# An antibody Fv against a TipAS antibiotic-recognition domain

The target was a TipAS antibiotic-recognition domain-containing protein from Mycobacteriaceae, possibly just one domain of it.

Target sequence: MLRLLRDGVAADDPETFAVLDDDLALQRKLWSPDKASYIALAEALQEPSDLRSHYDAQDPRLAGYLREAMLAYANTRMQ

The binder, an antibody Fv, began as: VH: EVKLQESGAELVKPGASVKLSCKASGYTFTLYFMDWVKQRPGQGLEWIGNIFPFAGFINYNEKFKNKATLTVDTSSSTAYMQLSSLTSDDSAVYYCARAVFELVDKLRVRIDFWGQGTSVTVSS VL: DIVMTQSQKFMSTSVGDRVSITCKASQNIDNGLSWYQQKPGKSPKPLIYWASNRATGVPDRFTGSRSGTDFTLTISNVQSEDLADYFCEQTDTLEHTFGAGTKLELK

The site was largely helical, with hydrophobic residues such as Leu30 and Leu41, charged ones such as Lys29 and Asp50, and a loop bearing Trp31 and Ser32. Binder residues are labelled heavy or light and numbered sequentially along each chain, not by an antibody scheme; unlabelled residues are the target's. All structures were predicted, and every binding outcome was computed from their interfaces rather than measured.

## CDR-L3 and the tip of CDR-H3

The first mutant carried light Leu94Arg, replacing a leucine that lay against Lys29 and Leu30. Predicted affinity was much higher, and this became the running best. Arginine kept both contacts and hydrogen-bonded to Ser32 and the backbones of Arg28 and Trp31, while its own backbone bonded to that of Lys29. Its long side chain, tipped with hydrogen-bond donors, probably suited the exposed carbonyls here.

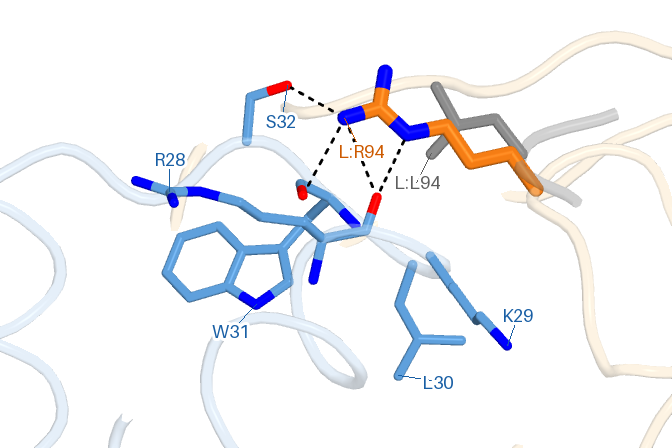
Light Leu94Arg beside Arg28 through Ser32, with the old side chain gray, the new one orange and target residues blue. Dashes in these pictures mark polar contacts in a single prediction; the discussion ignores those that don't recur across predictions.

Heavy Asp105Pro replaced an aspartate that now touched Met1 and hydrogen-bonded to its backbone. The change was predicted to be severely damaging. Proline made no lasting contact, and neighbouring heavy Val104 lost its backbone bond to Asp23, suggesting that the rigid ring distorted the loop.

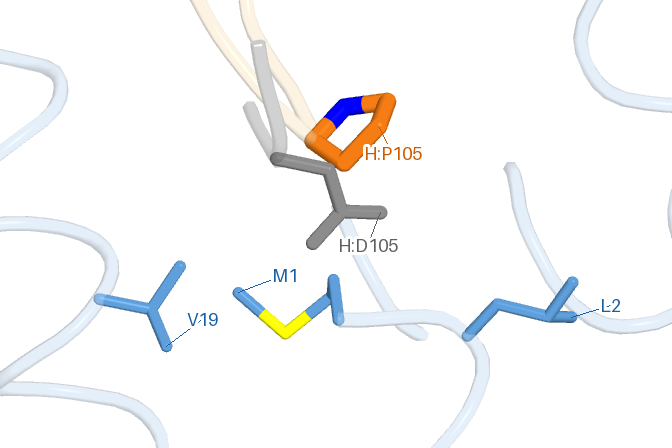
Heavy Asp105Pro near Met1, Leu2 and Val19.

## The heavy chain around Leu30 and Trp31

Heavy Asn59Asp altered a side chain hydrogen-bonded to the Leu30 backbone. It scored below the running best. Aspartate only grazed Leu30, probably because a carboxylate cannot donate a hydrogen bond to a carbonyl as an amide can.

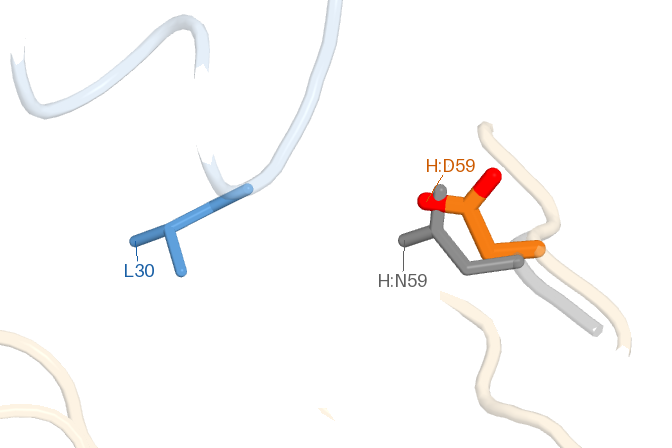
Heavy Asn59Asp next to Leu30.

One mutant combined heavy Tyr32Trp, heavy Phe33Trp and light Thr93Ser. The tyrosine had skimmed Asp50 and Leu51, the phenylalanine had rested on Leu30, and the threonine had brushed Lys29. The combination underperformed in silico. Heavy Trp32 met Asp50, heavy Trp33 met Leu30 and Trp31, and the serine stayed peripheral. However, heavy Phe54 lost contact with Trp31, and light Arg94 lost its bond to that residue's backbone. Crowding was plausible, though no single change could be blamed.

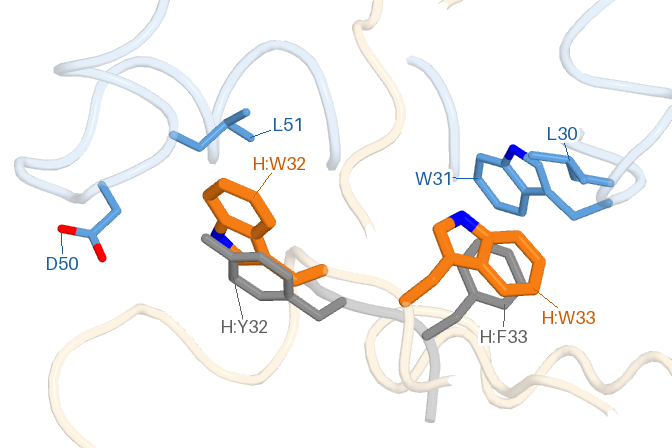
Heavy Tyr32Trp and heavy Phe33Trp with Leu30, Trp31, Asp50 and Leu51.

Heavy Ala55Phe enlarged a small residue sitting against Trp31. This was predicted to diminish binding sharply. The complex could not be placed reliably, leaving no new contacts to interpret; perhaps the space could not hold a ring.

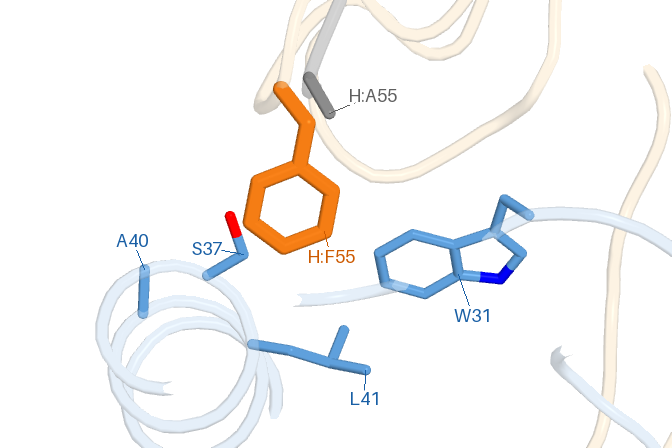
Heavy Ala55Phe near Trp31, Ser37, Ala40 and Leu41.

Heavy Phe52Tyr added a hydroxyl to another ring touching Trp31. It was predicted to be tolerated, scoring about level with the running best, and was not kept. Tyrosine preserved the contact, and its hydroxyl apparently added little.

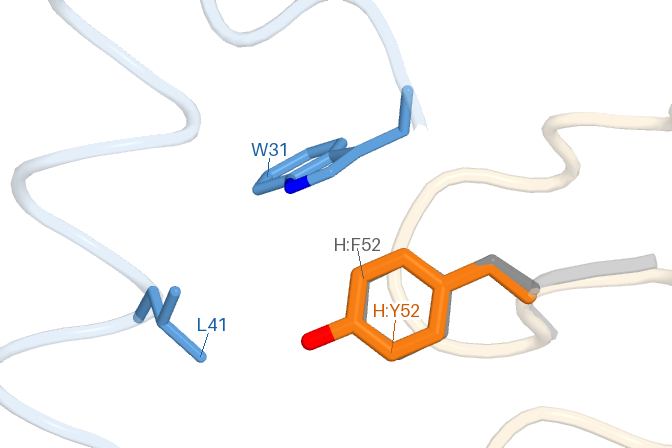
Heavy Phe52Tyr with Trp31 and Leu41.

## Lys29 and the helix leading to it

Light Asp92Thr replaced an aspartate that formed a salt bridge with Lys29. Predicted affinity was lower. Threonine scarcely reached the lysine, and light Arg94 lost its bond to the Trp31 backbone. The short, neutral side chain seemingly offered no substitute for the charge pair.

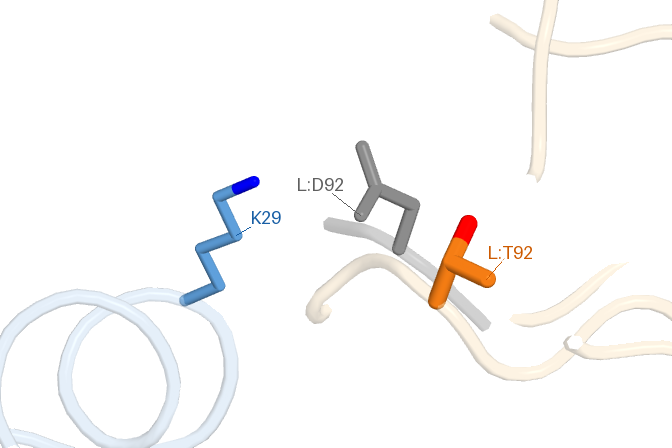
Light Asp92Thr beside Lys29.

Heavy Tyr32Ser, heavy Val104Trp and light Arg94Asn came together. The tyrosine had lain at the fringe of Asp50 and Leu51, the valine had touched Met1, Asp23 and Leu66, and the arginine had made its bonds between Arg28 and Ser32. Predicted affinity was essentially unchanged, so the running best stood. Tryptophan additionally reached Leu20, Leu45, Tyr55 and Met70, but serine had no stable contact and asparagine kept only the backbone bond to Lys29. Hydrophobic gains may have offset polar losses.

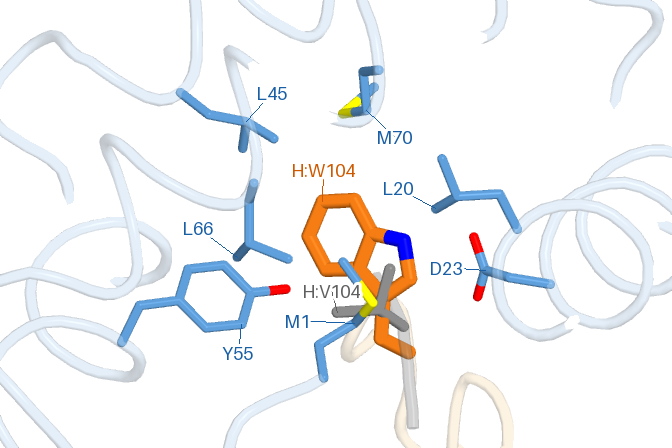
Heavy Val104Trp among Met1, Leu20, Asp23, Leu45, Tyr55, Leu66 and Met70.

Heavy Leu107Ile swapped a leucine resting on Leu26 and Leu30 for its isomer. The mutant scored far below the running best. Isoleucine kept Leu30 but traded Leu26 for Gln27, while heavy Glu102 lost His54 and heavy Asp105 lost its bond to Met1. Branching nearer the backbone may have shifted the loop.

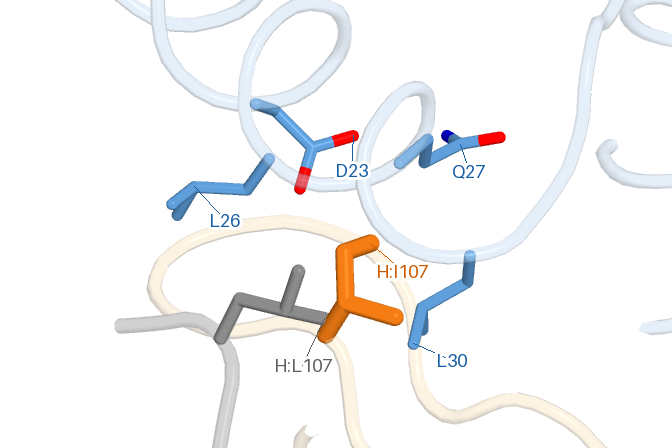
Heavy Leu107Ile with Asp23, Leu26, Gln27 and Leu30.

## From Gln27 across to His54

Another mutant joined heavy Leu31Asp, heavy Phe57Trp and heavy Leu103Phe. Heavy Leu31 had touched Ala44; heavy Phe57, Trp31 and Ser32; and heavy Leu103, Gln27, Leu41, Leu45 and Met70. The set was predicted to be advantageous, and all three entered the running best. Aspartate hydrogen-bonded to the backbones of Asp50 and Leu51, despite the like charge of Asp50, which heavy Thr28 also engaged. Tryptophan kept the old partners, while phenylalanine exchanged Leu45 for Leu51 and retained a backbone bond to Tyr55. Closer attachment around Asp50 may have helped, but the contributions could not be separated.

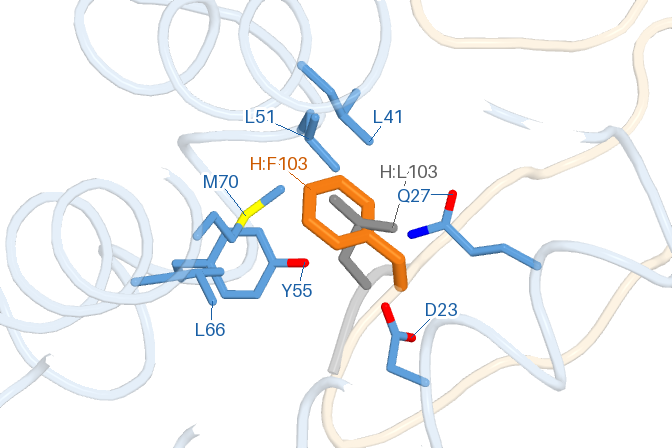
Heavy Leu103Phe among Asp23, Gln27, Leu41, Leu51, Tyr55, Leu66 and Met70.

Light Arg94Met replaced the arginine, which at this stage bonded to Ser32 and the Arg28 and Lys29 backbones and touched Leu30 and Trp31. It underperformed in silico. Methionine kept the nonpolar contacts and the Lys29 bond but lost both side-chain hydrogen bonds, suggesting that length alone was insufficient.

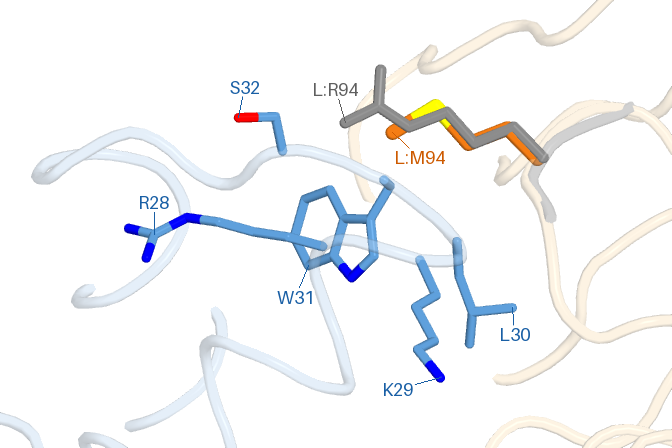
Light Arg94Met beside Arg28 through Ser32.

Heavy Glu102Phe changed a glutamate that by now only brushed His54. This was predicted to boost binding and was carried forward. The ring settled against Asp50, Leu51 and His54, and heavy Asp105 gained a hydrogen bond to His54. Covering this surface, and removing a negative charge near Asp50, probably both helped.

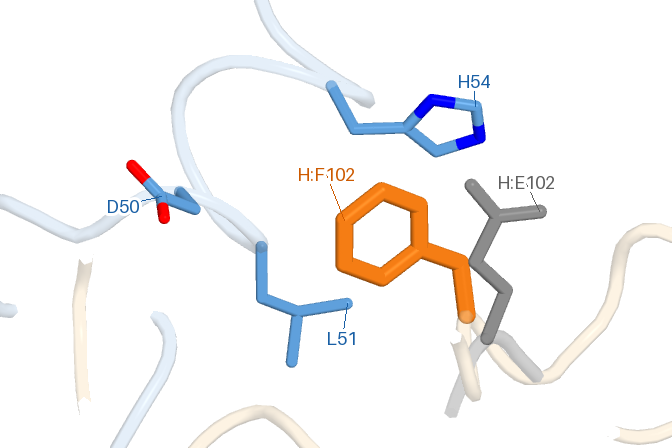
Heavy Glu102Phe with Asp50, Leu51 and His54.

## Lys29 and the aromatic surfaces of the heavy chain

Light Asp92Tyr replaced the salt-bridge partner of Lys29 with a ring. It scored roughly on a par with the running best and was not adopted. Unlike threonine, tyrosine both hydrogen-bonded to the lysine and lay along it, which apparently compensated for the lost charge.

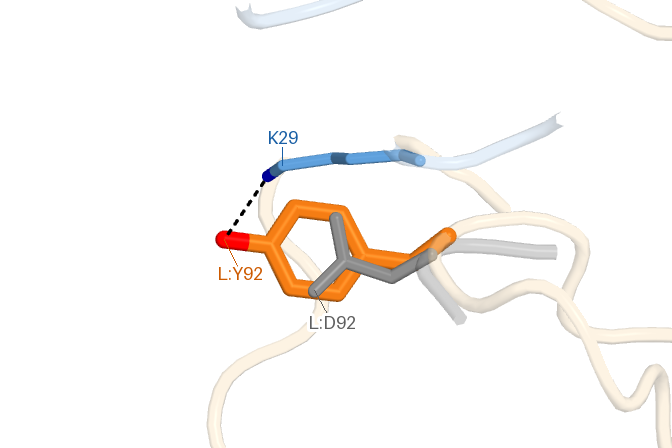
Light Asp92Tyr beside Lys29.

Heavy Phe52Pro, heavy Phe102Trp and heavy Val109Pro were made together, at positions touching Trp31, the Asp50, Leu51 and His54 patch, and Leu30, respectively. Predicted affinity was far lower. Each new residue kept those partners, but heavy Phe33 lost Leu30 and Trp31, and heavy Phe54 lost Ala40. The prolines may have reshaped their loops, although the tryptophan could not be ruled out.

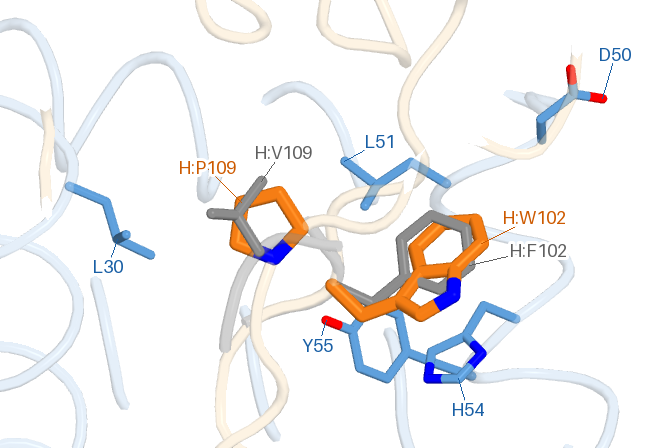
Heavy Phe102Trp and heavy Val109Pro near Leu30, Asp50, Leu51, His54 and Tyr55.

Heavy Phe103Tyr added a hydroxyl to the ring lodged among Gln27, Leu41, Leu51 and Met70. It was predicted to be tolerated without clear gain, and phenylalanine stayed. Tyrosine kept these contacts and bonded to the Leu41 backbone, perhaps just repaying the cost of burying a polar group.

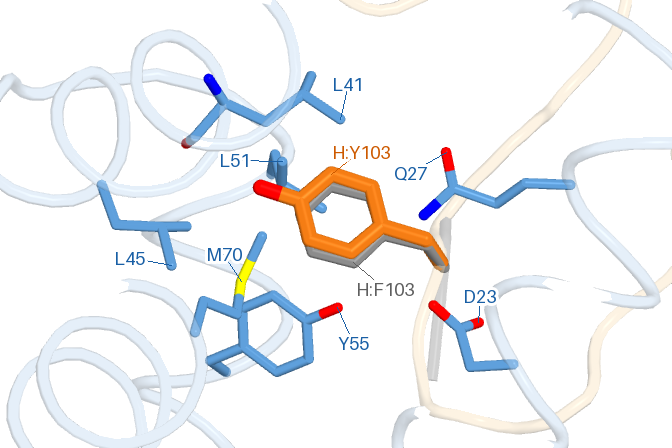
Heavy Phe103Tyr among Asp23, Gln27, Leu41, Leu45, Leu51, Tyr55 and Met70.

Heavy Phe52Tyr was tried again, alongside heavy Phe54Trp and light Gly32Glu. Heavy Phe52 had touched Trp31, heavy Phe54 had touched Ala40 and Leu41, and the glycine had lacked a consistent partner. This mutant outperformed the running best in silico, and all three changes were kept. Tyrosine stayed on Trp31, tryptophan added Trp31 and Ala44, and glutamate gave Lys29 another salt bridge. Since the tyrosine alone had earlier been neutral, the gain probably came from one or both of the others.

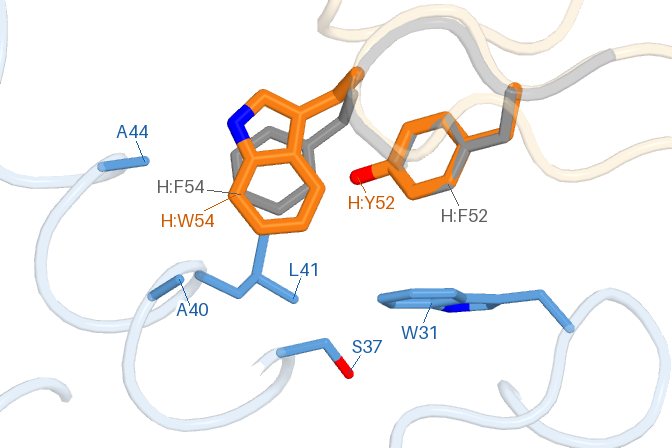
Heavy Phe54Trp and heavy Phe52Tyr with Trp31, Ser37, Ala40, Leu41 and Ala44.

## What this target wants from a binder

That last mutant was the best overall, with a confidently modelled interface and much higher predicted affinity than the start. It carried light Gly32Glu and Leu94Arg, and heavy Leu31Asp, Phe52Tyr, Phe54Trp, Phe57Trp, Glu102Phe and Leu103Phe.

Final sequences: VH: EVKLQESGAELVKPGASVKLSCKASGYTFTDYFMDWVKQRPGQGLEWIGNIYPWAGWINYNEKFKNKATLTVDTSSSTAYMQLSSLTSDDSAVYYCARAVFFFVDKLRVRIDFWGQGTSVTVSS VL: DIVMTQSQKFMSTSVGDRVSITCKASQNIDNELSWYQQKPGKSPKPLIYWASNRATGVPDRFTGSRSGTDFTLTISNVQSEDLADYFCEQTDTREHTFGAGTKLELK

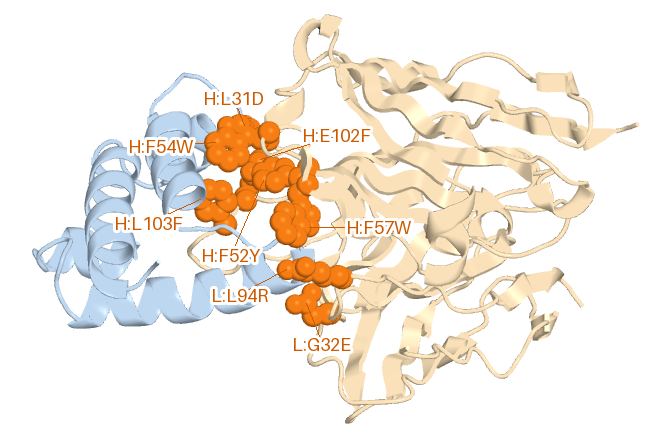
The final complex, with the target pale blue, the binder pale orange and side chains that differ from the start as orange spheres.

The predictions favored aromatic cover for the target's hydrophobic surfaces: rings at heavy 52, 54 and 57 around Trp31, at heavy 102 against Leu51 and His54, and at heavy 103 between Leu41 and Met70. Small heavy Ala55 and heavy Leu107 were preferred to the replacements tried.

They also favored polar partners for the target's backbone, chiefly light Arg94 along Arg28 to Ser32, heavy Asn59 at Leu30 and heavy Asp105 at Met1. Lys29 suited an acid or a tyrosine at light 92. Support for light Glu32, heavy Asp31, heavy Trp54, heavy Trp57 and heavy Phe103 came only from combined changes.

The predictions disfavored a bulky ring at heavy 55, isoleucine at heavy 107, aspartate at heavy 59, threonine at light 92, nonpolar side chains at light 94, and proline at heavy 105, with prolines at heavy 52 and 109 also under suspicion.